The binder covered a patch of strands and adjoining loops on bacterial ferrous iron transport protein A. This surface combined small and nonpolar side chains, including a proline-rich loop, with several polar and charged ones. Nothing here was tested at the bench: the structures and all effects on binding came from computation.

Target sequence: MTDQTTEITLDQLTTGDQAKVVRISGERRMRRRLLDMGLITGETVAIKAVAPLGDPLELIVKGYQLSLRKQDARQIIVEVSRATTS

Starting binder, a 94-residue minibinder: EKVTFKEVEKTLKYVKKLIDKYFKKYKKELHKEIDELLKLIKEKGKKDEKKIYKKLNDIIKNIENKAKKKGKDEENAAYYIKQTLDYAIEKFLQ

In silico complex, binder last:
């Protein structure tokens, strides 16, 4: 079944992108911290800004700003809705 | 591959814009501190990393203290500024 969504890591998004959290990989302590920040399955995240060197990301989650290093963002699998035409 | 002085300069200008948005009352003071950091990086480079990190940490502490007096948005912005500066300086001195 082909759908219009693609799973990627959060660090691959850029300013203005939106996505839904699918899951968090990585070790238990890191995963717990990210979950406590509201990065839970089904949650919508938006990229508000990316610093000039590409790191960190400034996100919006549940209406509040959240700063995240790319190394942490790589642990967050998100679903991006895009047209998938070949 | 390497982060250049020009890229660090661009990042510090970006940080000044964040200061203008979230810490406008302290704009002159904080811009001066950022400019002093940039000058220190230009003059010392990798030859005095300890001095660069000391100035960086003093700036971050100053911004964090000011953010505590204002609210959550400013605290979040201070953390974003901290991560932005830390990354840039780490990559430059690497």
């Amino acid at each position: 079944m082909t759908d219009q969504t693609t799973e990627i890591t959060l660090d691959q998004l850029t300013t203005g992108d939106q996505a839904k959290v699918v899951r968090i990989s990585g070790e238990r302590r890191m995963r717990r911290r990210l979950l406590d920040m509201g990065l839970i399955t089904g949650e919508t995240v938006a990229i508000k800004a990316v610093a000039p060197l590409g790191d960190p990301l400034e996100l919006i989650v549940k209406g509040y700003q959240l700063s995240l290093r790319k190394q942490d963002a790589r642990q967050i699998i998100v679903e991006v809705s895009r047209a998938t035409t070949s | 591959e390497k982060v250049t002085f020009k890229e660090v300069e661009k990042t510090l200008k970006y940080v000044k814009k964040l200061i203008d948005k979230y810490f406008k009352k302290y704009k002159k003071e904080l811009h001066k501190e950022i400019d002093e950091l940039l000058k220190l990086i230009k003059e010392k480079g990798k030859k005095d990393e300890k001095k660069i990190y000391k100035k960086l940490n003093d700036i971050i502490k100053n911004i964090e203290n000011k953010a505590k007096k204002k609210g959550k948005d400013e605290e979040n912005a201070a953390y974003y500024i901290k991560q932005t500066l830390d990354y840039a300086i780490e990559k430059f001195l690497q």

The patch ran from Lys48 to Arg69 of the target, and residues named outside that range belong to the binder. The binder faced it mainly with helices 1 and 4. Each step was compared with the reference, the best design up to that point, which was initially the starting binder.

## Step 1: Y14L

With Y14L, in helix 1, the design came out far behind in the prediction. Tyr14 had rested against target Ala51 and Pro52, whereas the leucine variant could not be placed reliably on the target. Aromatic rings stack well against proline, and a shorter, branched side chain may have been a poor substitute. The edit was dropped.

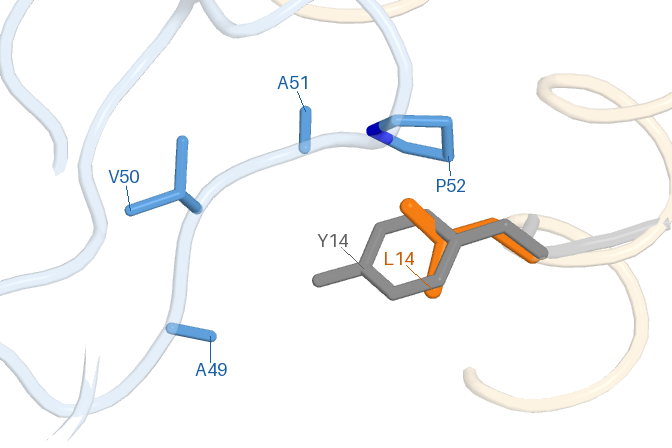
Y14L, laid onto the reference pose, near target Ala49, Val50, Ala51 and Pro52, with the old side chain in gray, the new one in orange and target residues in blue. Each close-up shows one of several predicted models, with close polar atoms joined by dashes; the text goes by what most predictions agree on, which may be fewer bonds.

## Step 2: Y22M

Y22M, further along helix 1, left predicted binding essentially unchanged. Tyr22 had hydrogen-bonded to target Lys48 and Gln65, and methionine made no lasting contact. Those bonds seemed to contribute little, perhaps because water can satisfy the same polar groups. The reference kept its tyrosine.

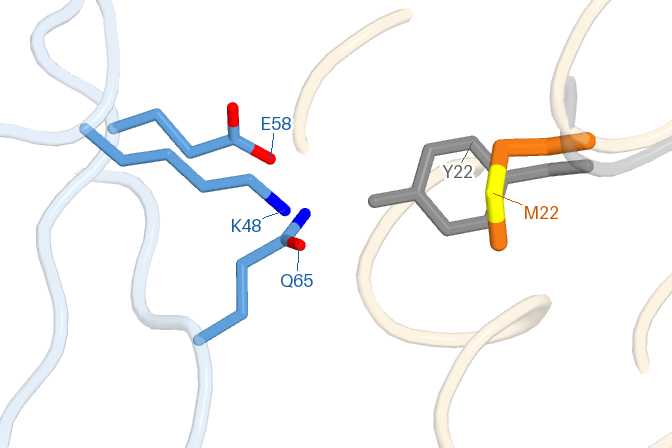
Y22M with target Lys48, Glu58 and Gln65.

## Step 3: Y14F

Y14F was strongly disfavored by the calculation. Phenylalanine retained the ring that had lain against target Ala51 and Pro52, yet the model found no dependable binding arrangement. A ring alone was apparently insufficient, although no hydrogen bond from the tyrosine hydroxyl to the target had been seen. Tyr14 stayed.

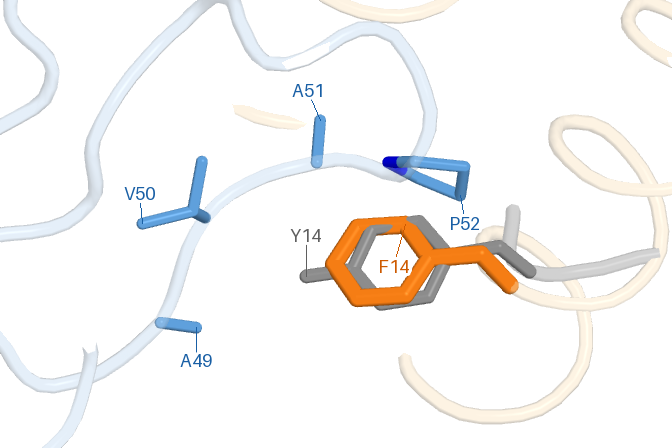
Y14F with target Ala49, Val50, Ala51 and Pro52.

## Step 4: D86E

Predicted affinity was higher with D86E, in helix 4. Neither residue held a steady contact with the target, so the contacts did not explain the gain. Glutamate suits a helix better than aspartate and carries its charge further, which may have helped near target Arg69. This design became the reference.

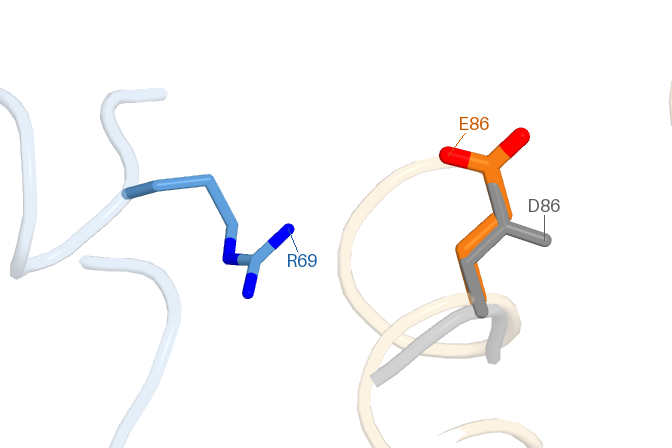
D86E with target Arg69.

## Step 5: E90F

The E90F variant was expected to be a much weaker binder. In the reference, Glu90 of helix 4 formed a salt bridge with target Arg69. With phenylalanine there, the placement of the binder became uncertain. Exchanging the arginine's charge partner for a bulky nonpolar ring was a plausible cause, and Glu90 was retained.

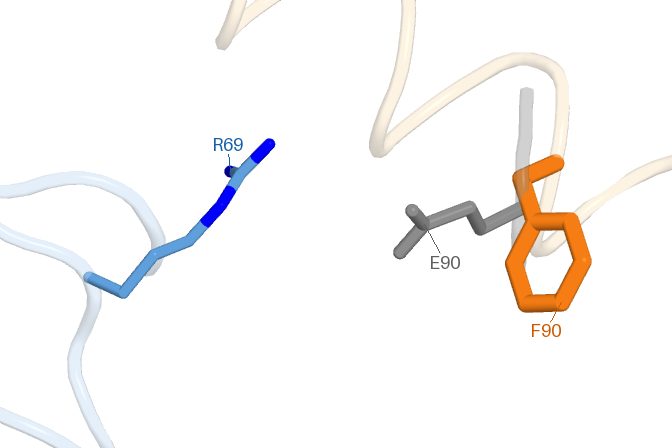
E90F with target Arg69.

## Step 6: Y80I

Predicted binding was sharply reduced by Y80I, in helix 4. Tyr80 had lain against target Pro56, Glu58 and Ser67 and hydrogen-bonded to the backbone of Ala51. The isoleucine variant yielded no trustworthy complex. Short and branched close to the backbone, isoleucine probably could not span the surface that the ring had covered. The edit was discarded.

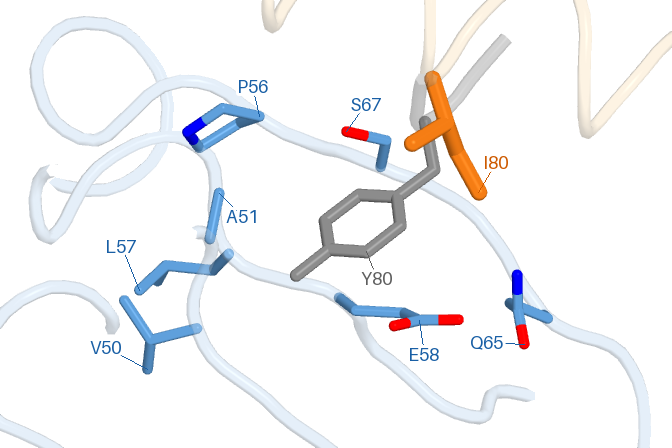
Y80I with target Val50, Ala51, Pro56, Leu57, Glu58, Gln65 and Ser67.

## Step 7: Q83L

Q83L, about a turn further along helix 4, came out ahead in the prediction. Leucine touched target Pro56, Ser67 and Arg69, as glutamine had, but gave up the hydrogen bond to Ser67. Elsewhere, binder Glu86 gained a salt bridge with Arg69, while Tyr87 lost contact with that arginine. A nonpolar side chain may have suited the proline better than an amide did, and the new charge pair may also have contributed. The edit was carried into the reference.

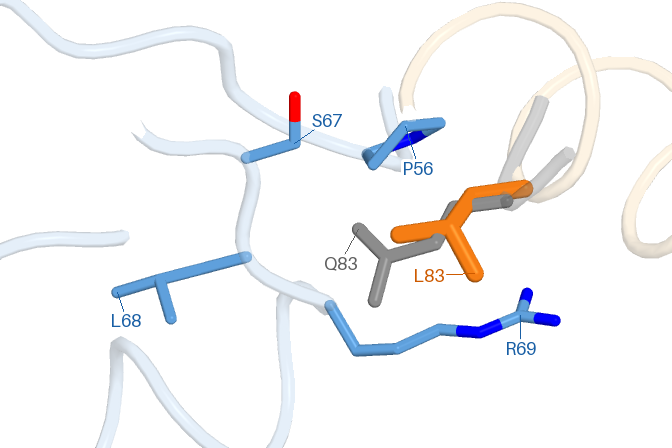
Q83L with target Pro56, Ser67, Leu68 and Arg69.

## Step 8: E7Y and K10M

Together, E7Y and K10M in helix 1 gave a lower predicted affinity. Tyrosine lay against target Leu53, as Glu7 had, and methionine only grazed Pro52, where Lys10 had made no steady contact. Replacing charged residues with more hydrophobic ones thus added little interface. This comparison could not assign the loss to either edit, and neither was kept.

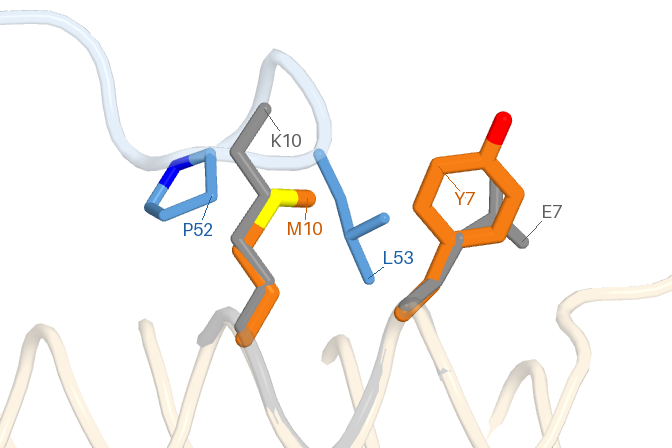
E7Y and K10M with target Pro52 and Leu53.

## Step 9: E1S and Y79D

The combination of E1S and Y79D was favored by the calculation. Position 1, at the binder's N terminus, had no steady target contact in either form. In helix 4, Tyr79 had leaned on target Ser67, which aspartate scarcely reached, and binder Tyr87 regained its contact with Arg69. The ring at position 79 appeared dispensable, but the gain could not be credited to either edit alone. Both entered the reference.

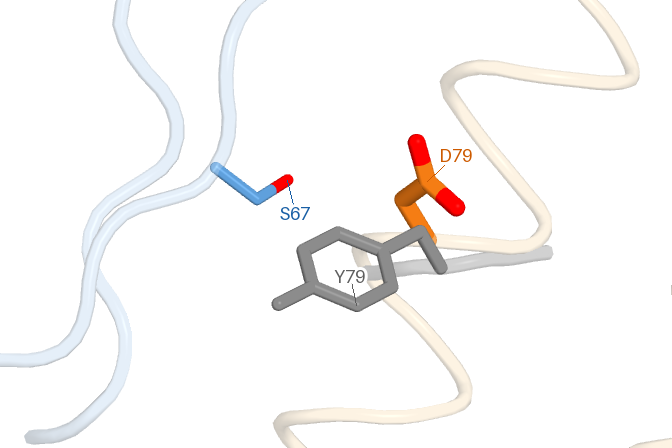
Y79D with target Ser67.

## Step 10: Y80F

Predicted affinity was about the same with Y80F. Phenylalanine lost the hydrogen bond to the backbone of target Ala51 but still covered Ala51, Pro56, Glu58 and Ser67. It also reached Ala49 and hydrogen-bonded to Ser67 through its own backbone. In helix 1, Tyr14 lost contact with Ala51, Tyr22 lost its bond to Lys48, and Lys21 no longer sat near the like charge of Lys48. Set beside Y80I, this suggested that the ring mattered more than the hydroxyl at position 80. The reference was not replaced.

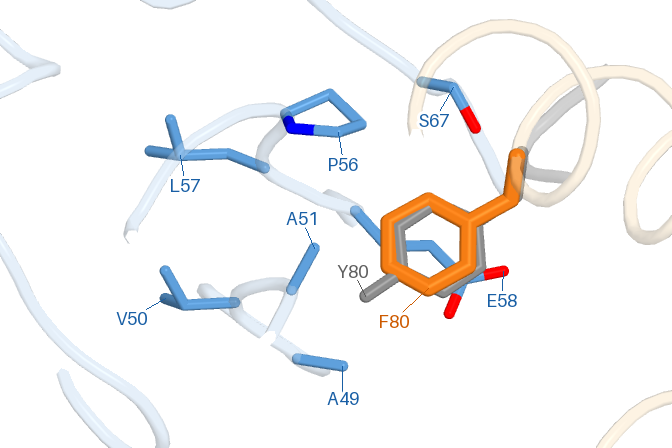
Y80F with target Ala49, Val50, Ala51, Pro56, Leu57, Glu58 and Ser67.

## Step 11: E7D

E7D came out level with the reference in the prediction. Aspartate maintained the contact with target Leu53, so a shorter acidic side chain seemed to serve equally well. Glu7 remained in place.

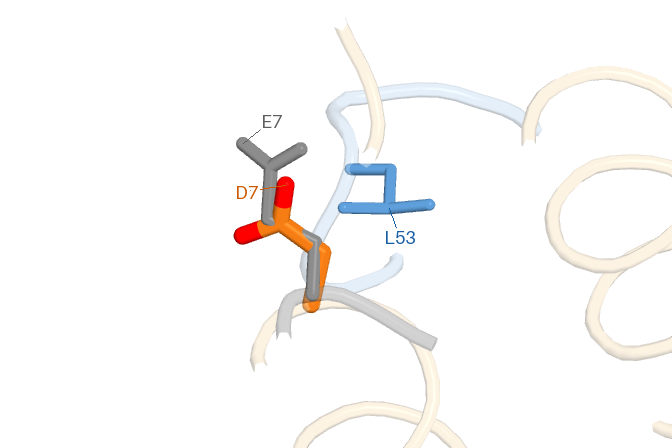
E7D with target Leu53.

## Step 12: E7Y

On its own, E7Y greatly reduced predicted binding. Tyrosine still touched target Leu53, and binder Tyr80 even gained a hydrogen bond from its backbone to Ser67, so the contacts did not account for the loss. One possibility was that the bulky ring fitted poorly where glutamate and aspartate had both been accommodated. The result was consistent with E7Y having contributed to the loss in step 8, and the edit was again set aside.

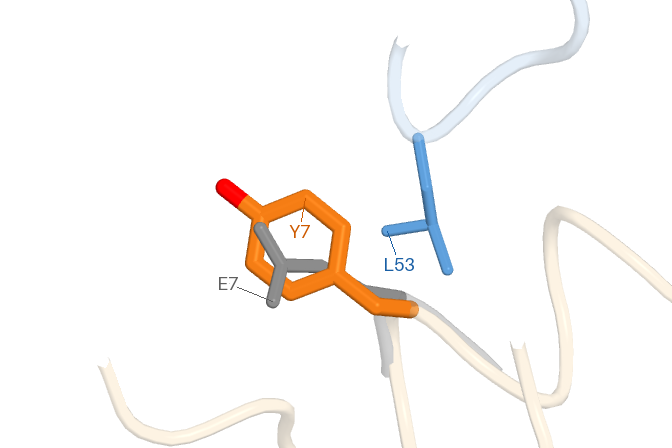
E7Y with target Leu53.

## Step 13: Y14F

Repeated on the updated reference, Y14F was expected to give a weaker binder. This time the complex could be modelled, with phenylalanine against target Ala51 and Pro52, although binder Tyr22 lost its hydrogen bond to Lys48. That bond was an unlikely explanation, having been lost without penalty in steps 2 and 10. All the substitutions at position 14 pointed to a preference for tyrosine itself, for reasons the contacts left unclear. Tyr14 was kept.

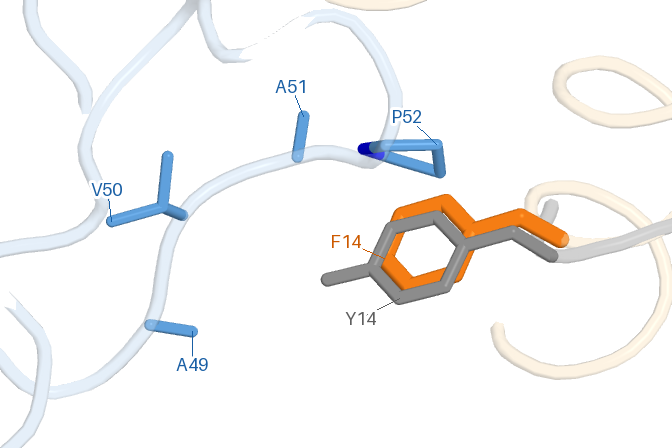
Y14F with target Ala49, Val50, Ala51 and Pro52.

## Step 14: L83F and E86L

L83F and E86L, made together in helix 4, fell far behind in the prediction. Phenylalanine kept the contacts of Leu83 with target Pro56 and Ser67 and extended to Arg69. Glu86 only brushed Arg69 in this reference, and its leucine replacement made no steady contact. Binder Tyr87 also lost touch with the arginine. Crowding by the ring, removal of a nearby negative charge, or both could have been responsible. Neither edit was adopted.

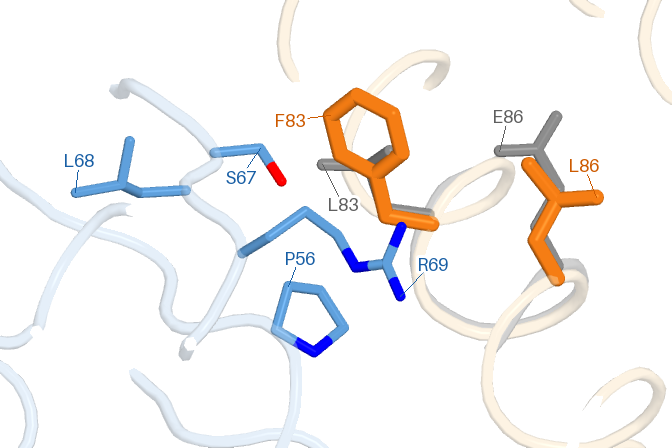
L83F and E86L with target Pro56, Ser67, Leu68 and Arg69.

## Step 15: L83M

The calculation neither favored nor disfavored L83M. Methionine retained the contacts with target Pro56 and Ser67, reached Leu68 and Arg69, and hydrogen-bonded to Arg69 through its backbone. Binder Tyr87, meanwhile, lost its Arg69 contact. A flexible nonpolar side chain seemed to fit, but its wider reach brought no net benefit, and Leu83 stayed.

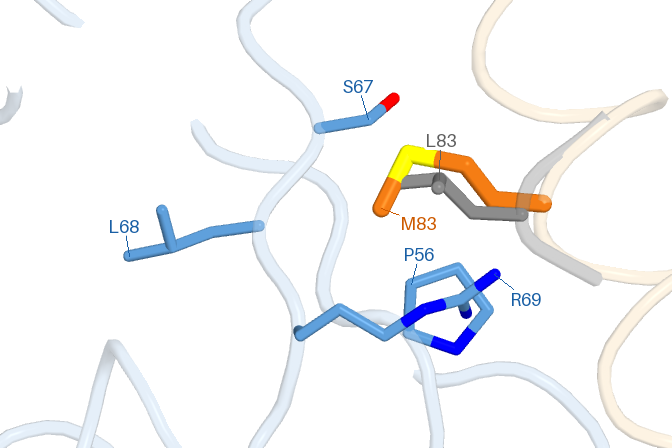
L83M with target Pro56, Ser67, Leu68 and Arg69.

## Step 16: D20N

With D20N, in helix 1, predicted binding was effectively unchanged. Neither side chain engaged the target, which probably explained why removing the charge mattered so little. The edit was not carried forward.

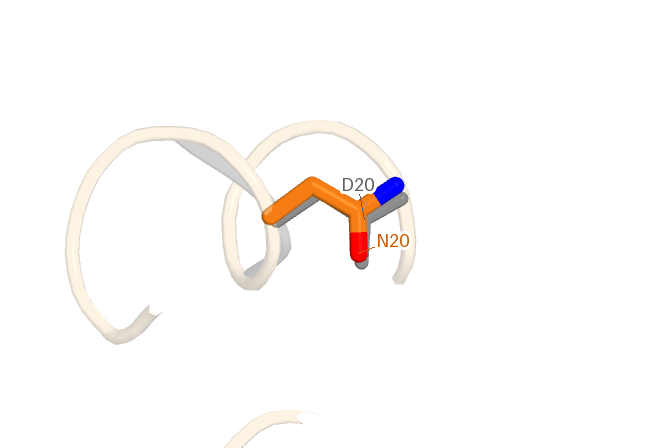
D20N, with no target residue close enough to be drawn.

## Step 17: E9Q and L93F

A design carrying E9Q in helix 1 and L93F near the end of helix 4 was expected to bind about as well as the reference. Neither position made steady contact with the target before or after the edits, consistent with both lying outside the interface. The reference stood.

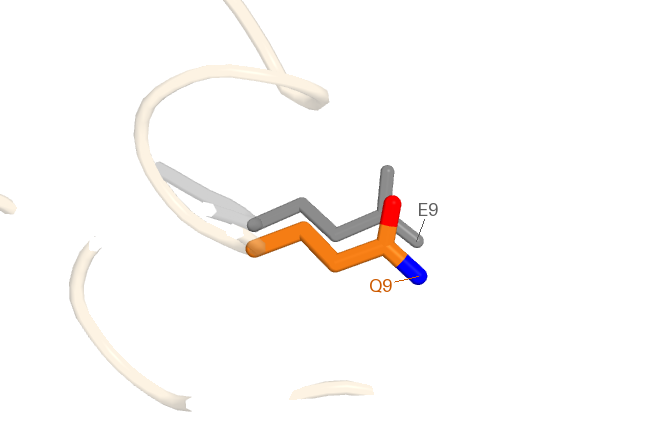
E9Q, with no target residue close enough to be drawn.

## Step 18: E7F

Predicted affinity was much lower with E7F. Glu7 had rested against target Leu53, but the phenylalanine variant had no well-defined position on the target. Together with E7Y and E7D, this suggested that the site preferred a smaller, acidic side chain to an aromatic one, despite the neighboring leucine. The edit was dropped.

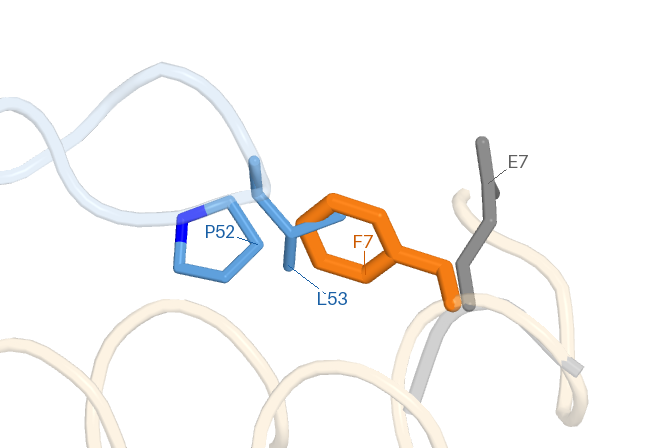
E7F, laid onto the reference pose, with target Pro52 and Leu53.

## The resulting design

The best design was the reference established in step 9, carrying E1S, Y79D, Q83L and D86E. It came out far ahead of the starting binder in the prediction, and its interface was modelled with confidence.

Final binder: SKVTFKEVEKTLKYVKKLIDKYFKKYKKELHKEIDELLKLIKEKGKKDEKKIYKKLNDIIKNIENKAKKKGKDEENAADYIKLTLEYAIEKFLQ

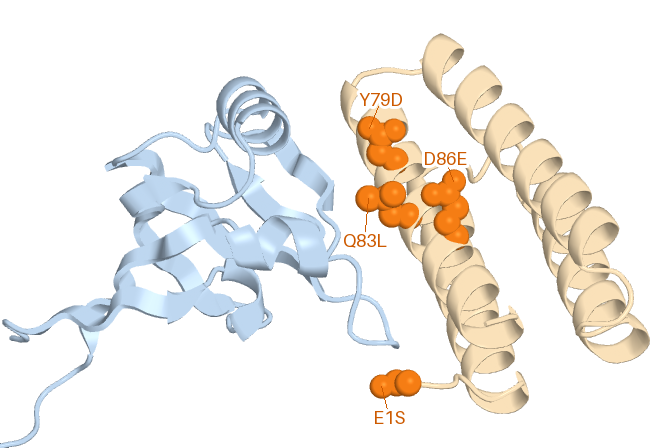
The whole final complex, with the target in pale blue, the binder in pale orange and the side chains that differ from the start as orange spheres.

## What the predictions favored on this target

The predictions favored aromatic side chains against the target's proline-rich loop. Binder position 14, over Ala51 and Pro52, needed tyrosine, with both leucine and phenylalanine disfavored. Position 80, over Ala51, Pro56, Glu58 and Ser67, accepted tyrosine or phenylalanine but not isoleucine. Position 83, beside Pro56 and Ser67, did better with leucine than with glutamine, and methionine served about as well as leucine.

Near target Arg69, the calculation favored acidic residues: glutamate at position 90 for the salt bridge, and glutamate over aspartate at 86. Position 7, beside Leu53, accepted either acid. Binder Val3 and Tyr87 also touched Leu53, and Asn76 hydrogen-bonded to the backbone of Gln65, but these positions were never varied. The hydrogen bonds of Tyr22 and the ring at position 79 appeared expendable.

The changes to avoid, according to the predictions, were replacing Tyr14, removing the ring at 80, placing an aromatic residue at 7 or 90, and combining phenylalanine at 83 with leucine at 86. Added contacts or hydrophobic bulk did not in themselves raise predicted affinity.